# Designing a minibinder for Dau c 1

The target is the major allergen Dau c 1.

Target sequence: MGAQSHSLEITSSVSAEKIFSGIVLDVDTVIPKAAPGAYKSVEVKGDGGAGTVRIITLPEGSPITSMTVRTDAVNKEALTYDSTVIDGDILLGFIESIETHLVVVPTADGGSITKTTAIFHTKGDAVVPEENIKFADAQNTALFKAIEAYLIAN

Starting binder sequence: FFEFGFFGMDPELVRLAAERSPAALRRAEAKRDFYRRFFRENGMDNPDAREAVRIIESIIERLKS

Modelled complex:
Amino acid sequence: MGAQSHSLEITSSVSAEKIFSGIVLDVDTVIPKAAPGAYKSVEVKGDGGAGTVRIITLPEGSPITSMTVRTDAVNKEALTYDSTVIDGDILLGFIESIETHLVVVPTADGGSITKTTAIFHTKGDAVVPEENIKFADAQNTALFKAIEAYLIAN
Amino acid sequence: FFEFGFFGMDPELVRLAAERSPAALRRAEAKRDFYRRFFRENGMDNPDAREAVRIIESIIERLKS
Repeated sequence: MGAQSHSLEITSSVSAEKIFSGIVLDVDTVIPKAAPGAYKSVEVKGDGGAGTVRIITLPEGSPITSMTVRTDAVNKEALTYDSTVIDGDILLGFIESIETHLVVVPTADGGSITKTTAIFHTKGDAVVPEENIKFADAQNTALFKAIEAYLIAN
Repeated sequence: FFEFGFFGMDPELVRLAAERSPAALRRAEAKRDFYRRFFRENGMDNPDAREAVRIIESIIERLKS
């Protein structure tokens, strides 16, 4: 039973509170506006707090078809968000779960840094390949920047 | 990765680079074309999306060499 950790930091000119609202608190309304069609559908079960489950279906032609994400914790004061991918072919058959910890930190110039750590809980000694991680980082950053542009314009 | 960030993991990327075949090259080219359209059509055509596509292009170049 293995655990593989990976971190990503994204710098923004947008304030920490506005970023956190856009990517966490209001994410279900922001993503469809910022990146329409990035997801085929999202079914939300819960009020957005701990215990909320999102069943995400990806567009036709995507290399994976679905993921199920559970919200583990939301802290509006600390600007932290914890979640776990608990199901879906995003787990590649060898990942038991993907635990994610996110914080948005204000910077002195009025912007922010979004810091995420993903922990891949893998079967046996399986490892997520580095090219998959690099591609995911680039794609996640692209989505973040689309959300950021939307937030700046609105 | 943040809450929705793992949807881009693609299980074939590493396998295609190792599979030195005409089918692997065609699949890699199809992936490049799919992600270009995906990013363009979803308002995500920015430098980071182009970097994601460049990763696929580097795999294509390795398959041609």

All structures and binding outcomes here are computed predictions; none is an experimental measurement.

## Variant 1

Q: What follows from mutating the binder's Phe2 to Ile (N-terminal loop) and Phe38 to Ile (helix 2)?

A: The variant ranks lower, so the starting binder remains the parent sequence, the best design so far. Position 2 trades target Leu102 and Asn140 for Phe144. Position 38 loses its packing against target Ala38, perhaps because isoleucine has less reach.

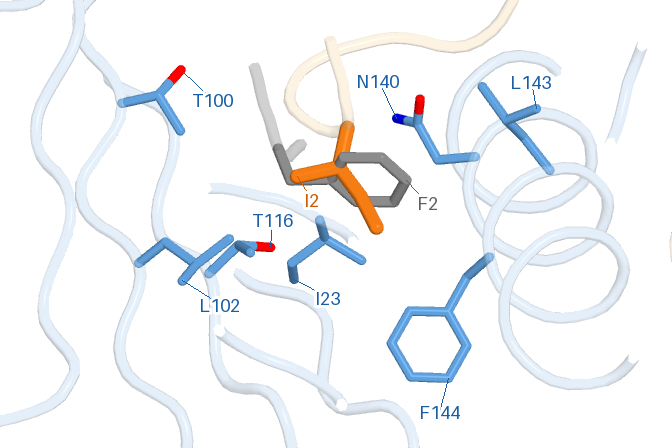
Phe2 to Ile, with the old side chain gray, the new one orange, and target residues including Leu102, Asn140 and Phe144 blue. In every panel, a dashed line is a polar contact in that particular model; only those that persist from model to model count as bonds in the text.

## Variant 2

Q: How do Phe7 to Tyr (N-terminal loop) and Phe39 to Asp (helix 2) fare?

A: They are predicted to be severely damaging and are dropped. Both phenylalanines lie against target Gln139, and the variant cannot be placed reliably. Burying aspartate's charge there may be costly.

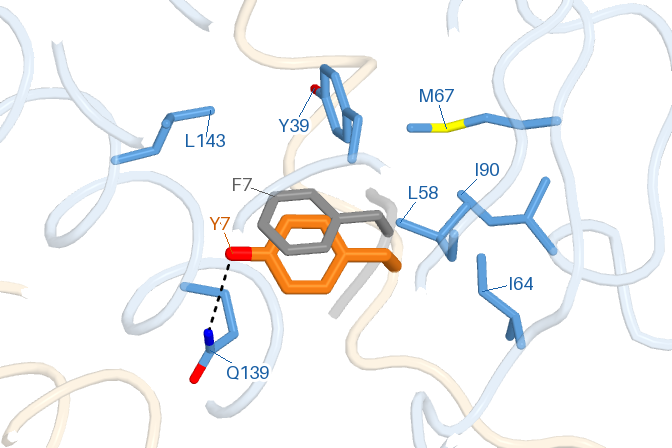
Phe7 to Tyr, with target Leu58, Ile64 and Gln139.

## Variant 3

Q: What if Phe7 to Tyr comes with Phe1 to Met, in the same loop?

A: The pair is predicted to be tolerated, ranking about level, and the parent sequence stays. Tyr7 still meets target Gln139, which points to Asp39 as variant 2's problem. Position 1 leaves target Asn140 for Arg54 and Ile56, and its backbone hydrogen-bonds to target Tyr39.

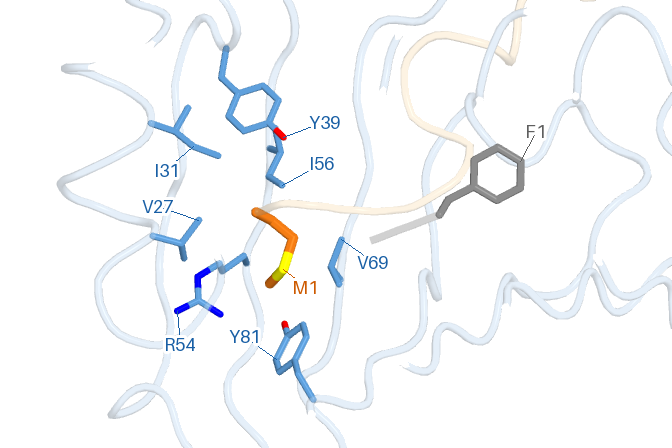
Phe1 to Met, with the old binder overlaid on the new pose, beside target Tyr39, Arg54 and Ile56.

## Variant 4

Q: What do Met44 to Trp and Asn46 to Phe do, between binder helices 2 and 3?

A: They make a poorer predicted binder and are discarded. Trp44 keeps methionine's contacts with target Ala35, Ala142 and Leu143, adding Ala146. Phe46 reaches target Lys145 and Ala146 but loses asparagine's hydrogen bond to the Ala142 backbone, a loss that may outweigh the new packing.

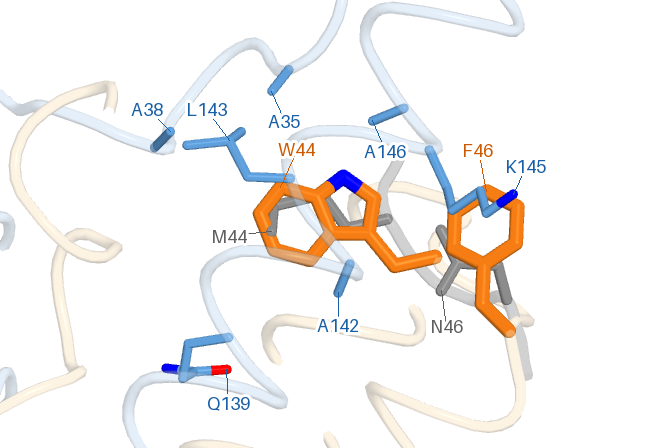
Met44 to Trp and Asn46 to Phe, with target Ala35, Ala142 and Ala146.

## Variant 5

Q: And Asn46 to Met with Ala52 to Tyr (helix 3)?

A: This variant ranks far lower and is dropped. It yields no dependable model of the complex. In the parent sequence, Ala52 sits against target Phe135 and Ala138, where tyrosine may not fit, and methionine cannot reproduce Asn46's hydrogen bond.

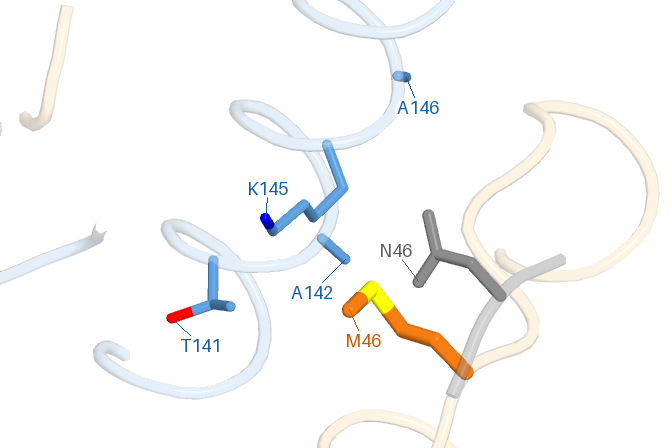
Asn46 to Met, with target Thr141, Ala142 and Lys145.

## Variant 6

Q: What comes of Phe34 to Gln (helix 2) and Ile59 to Thr (helix 3)?

A: They are predicted to diminish binding, so neither is kept. The ring resting on target Gly61 and Ser62 gives way to a hydrogen bond with the Gly61 backbone, possibly a poor exchange. Position 59 only grazes target Glu131 either way.

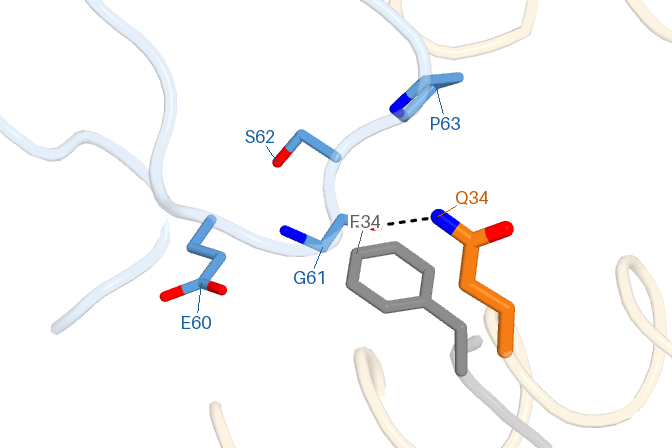
Phe34 to Gln, with target Gly61 and Ser62.

## Variant 7

Q: How does the binder respond to Phe39 to Leu and Ile56 to Val (helix 3)?

A: It becomes a much poorer predicted binder, and the parent sequence stands. The original residues contact target Gln139 and Phe135, respectively. Smaller side chains may leave gaps, though the variant's placement is too uncertain to tell.

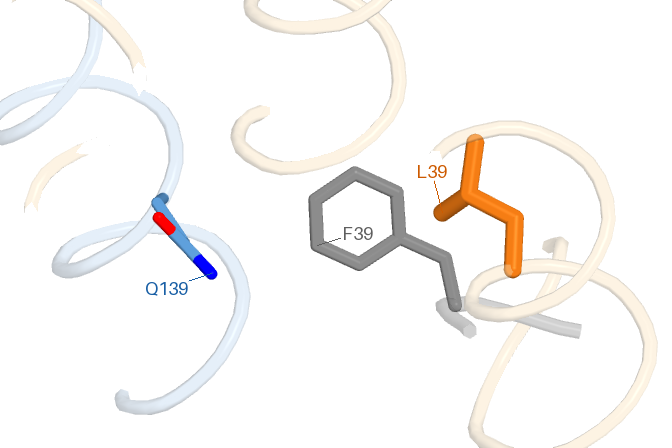
Phe39 to Leu, overlaid on the parent's pose, with target Gln139.

## Variant 8

Q: What about Phe2 to Leu and Phe7 to Leu?

A: Predicted binding is about unchanged, and neither is adopted. Position 2 gives up its packing on target Leu102 and Asn140, now only brushing Thr100 and Asn140. Leu7 stays against target Gln139, adds a backbone hydrogen bond to it and reaches Pro63, perhaps compensating.

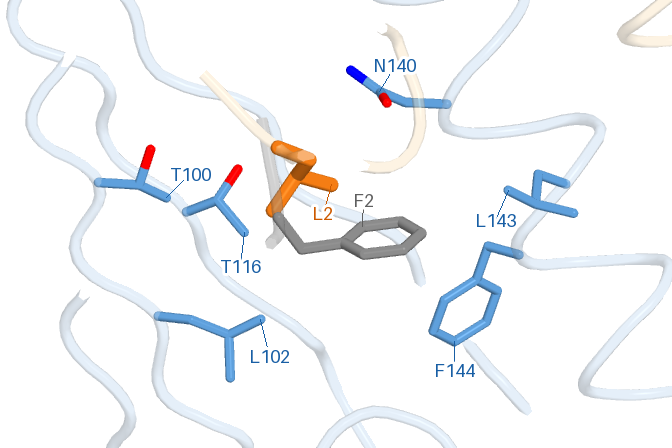
Phe2 to Leu, with target Thr100, Leu102 and Asn140.

## Variant 9

Q: Where do Phe34 to Ser and Ala52 to Arg leave the design?

A: It ranks far lower, and both are dropped. No trustworthy binding position emerges. Serine removes the ring covering target Gly61 and Ser62, while the long, charged arginine probably crowds target Phe135 and Ala138.

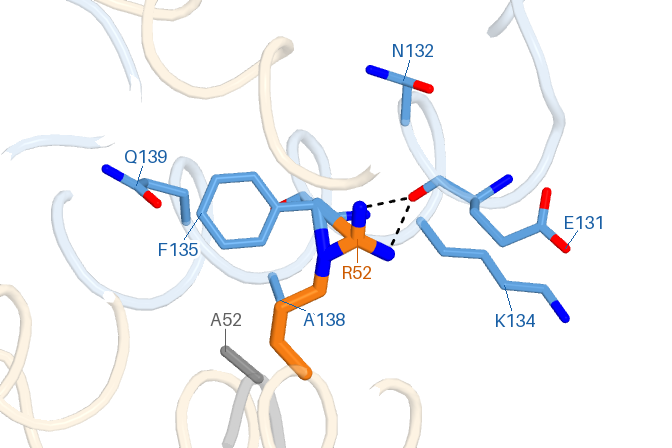
Ala52 to Arg, with target Phe135 and Ala138.

## Variant 10

Q: What happens when Phe7 to Leu accompanies its loop neighbour, Phe6 to His?

A: The result is a better predicted binder and becomes the parent sequence. Phe6 only skims target Ile64 and Ile90, whereas His6 settles against Leu58, Met67 and Ile90. Leu7 adds target Pro63, and both new residues hydrogen-bond through their backbones to target Gln139. Smaller side chains may seat the loop better, but neither mutation is tested alone.

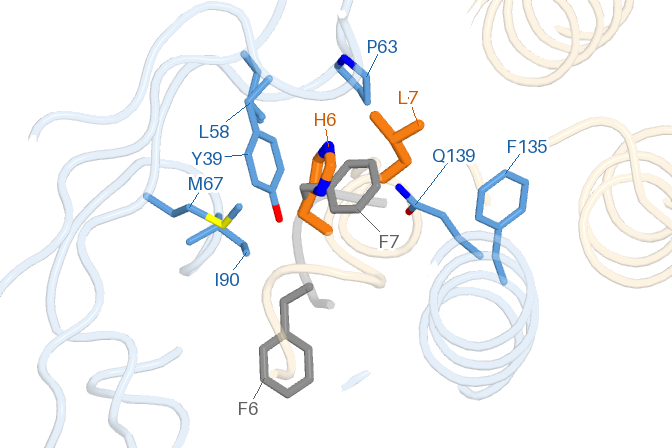
Phe6 to His and Phe7 to Leu, with target Leu58, Pro63, Met67 and Gln139.

## Variant 11

Q: How do the binder's His6 to Met and Asn42 to Phe (helix 2) compare?

A: They rank lower than the new parent sequence and are discarded. Position 6 shifts to target Ile98 and Phe120, losing its bond to Gln139. Phe42 touches target Pro36 and Gly37 but lacks asparagine's bond to the Ala38 backbone. Either lost hydrogen bond could matter.

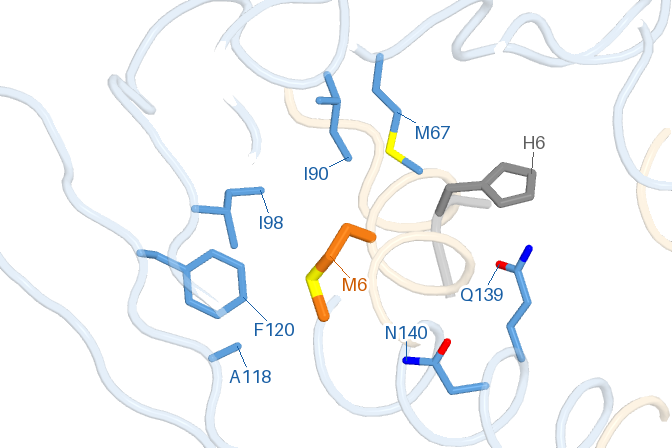
His6 to Met, with target Ile98, Phe120 and Gln139.

## Variant 12

Q: What is the effect of Leu13 to Val (helix 1) and Glu41 to Val (helix 2)?

A: Predicted binding diminishes sharply, so neither stays. Leu13 leans on target Phe135, which the shorter valine no longer steadily reaches. Position 41 hardly meets target Pro36 before or after, making position 13 the likelier cause.

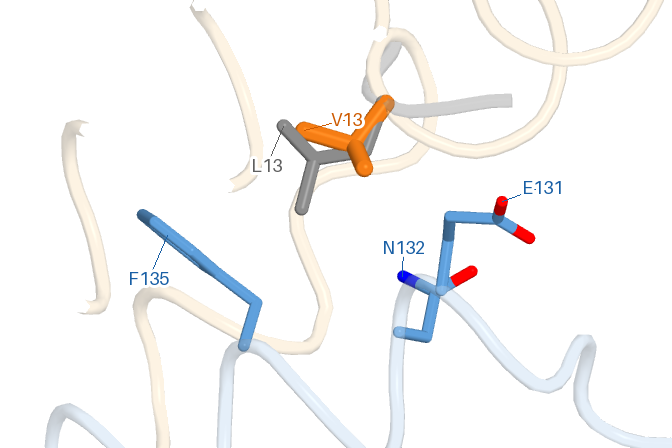
Leu13 to Val, with target Asn132 and Phe135.

## Variant 13

Q: What about Gly5 to Tyr (N-terminal loop) with Phe34 to Asn?

A: The pair is predicted to be very damaging and is dropped. Tyr5 presses against target Gln139, Asn140 and Leu143, where glycine makes little contact, but its bulk may distort the loop. Position 34 loses its hold on target Gly61 and Ser62.

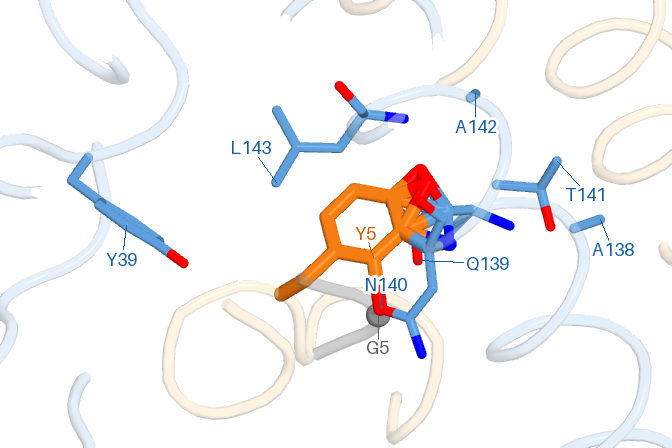
Gly5 to Tyr, with target Gln139, Asn140 and Leu143.

## Variant 14

Q: How do the binder's Glu3 to Pro (N-terminal loop) and Phe39 to Tyr fare?

A: They are predicted to boost binding, and both enter the parent sequence. Binder Tyr39 loses phenylalanine's contact with target Phe135 but stays against Gln139 and hydrogen-bonds to it. Pro3 gives up glutamate's contacts with target Tyr39, Ile56, Met67 and Val69. The new bond, a stiffer loop or both may explain the gain.

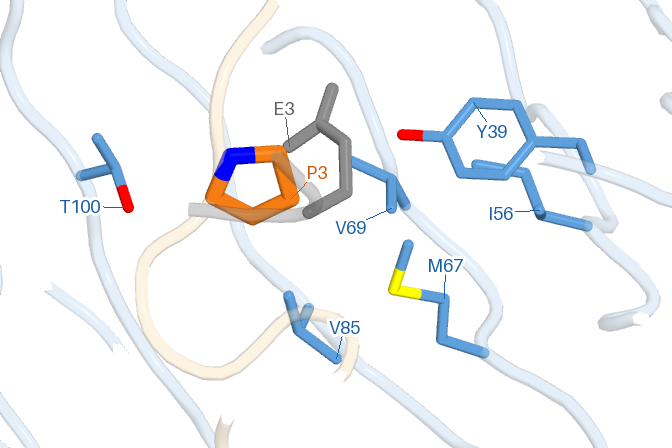
Glu3 to Pro, with target Tyr39, Ile56, Met67 and Val69.

## Variant 15

Q: What follows from Phe1 to Gln and Tyr35 to Leu (helix 2)?

A: The variant ranks lower and is set aside. Phe1 now nestles against target Val27 and Tyr81, whereas polar glutamine makes only glancing contacts, a possible cause. Leu35, like tyrosine, touches target Phe135.

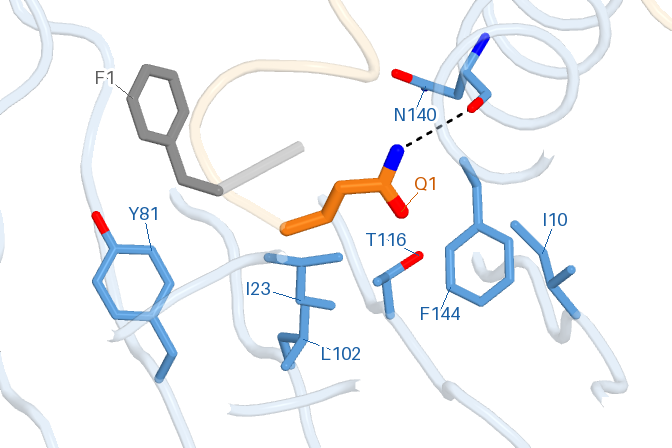
Phe1 to Gln, with target Tyr81 and Asn140.

## Variant 16

Q: What do Phe2 to Ala and Ala52 to Leu bring?

A: They give a far poorer predicted binder and are not kept. Position 2 loses target Phe144. Leu52 keeps target Phe135 and adds Ala138, but binder Tyr35 and Ile56 come away from Phe135, suggesting that leucine wedges the surfaces apart.

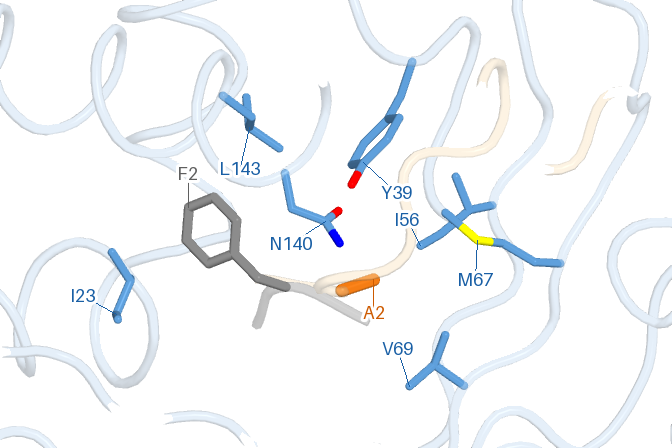
Phe2 to Ala, with target Tyr39, Ile56 and Asn140.

## The resulting design

The best design ranks far higher than the start and carries Glu3 to Pro, Phe6 to His, Phe7 to Leu and Phe39 to Tyr.

Final sequence: FFPFGHLGMDPELVRLAAERSPAALRRAEAKRDFYRRFYRENGMDNPDAREAVRIIESIIERLKS

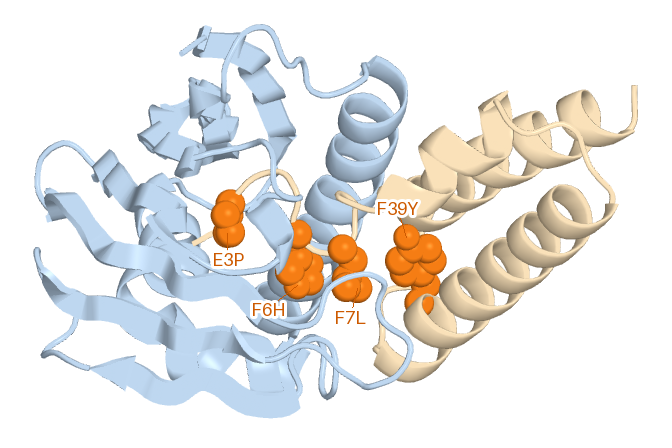
The final complex, with the target pale blue, the binder pale orange and the mutated side chains as orange spheres.

## What Dau c 1 wants from a binder

The predictions favor a close fit around the target helix bearing Phe135 and Gln139. Binder Leu13, Tyr35, Ile55 and Ile56 surround Phe135 with hydrophobic surface, alongside a small Ala52. Beside Gln139, binder position 39 does best with a ring, tyrosine in the top design. Binder Phe34 covers the target's Gly61 loop, while Asn46 supplies a hydrogen bond to the target backbone.

The binder's N-terminal loop is more adaptable, and its contacts shift between models; Pro3, His6 and Leu7 form the favored combination.

The predictions argue against enlarging position 52, making 34 polar, removing the ring at 39, shortening 13, or making 42 or 46 hydrophobic. Because the mutations come in pairs, each of these single-position lessons remains an inference.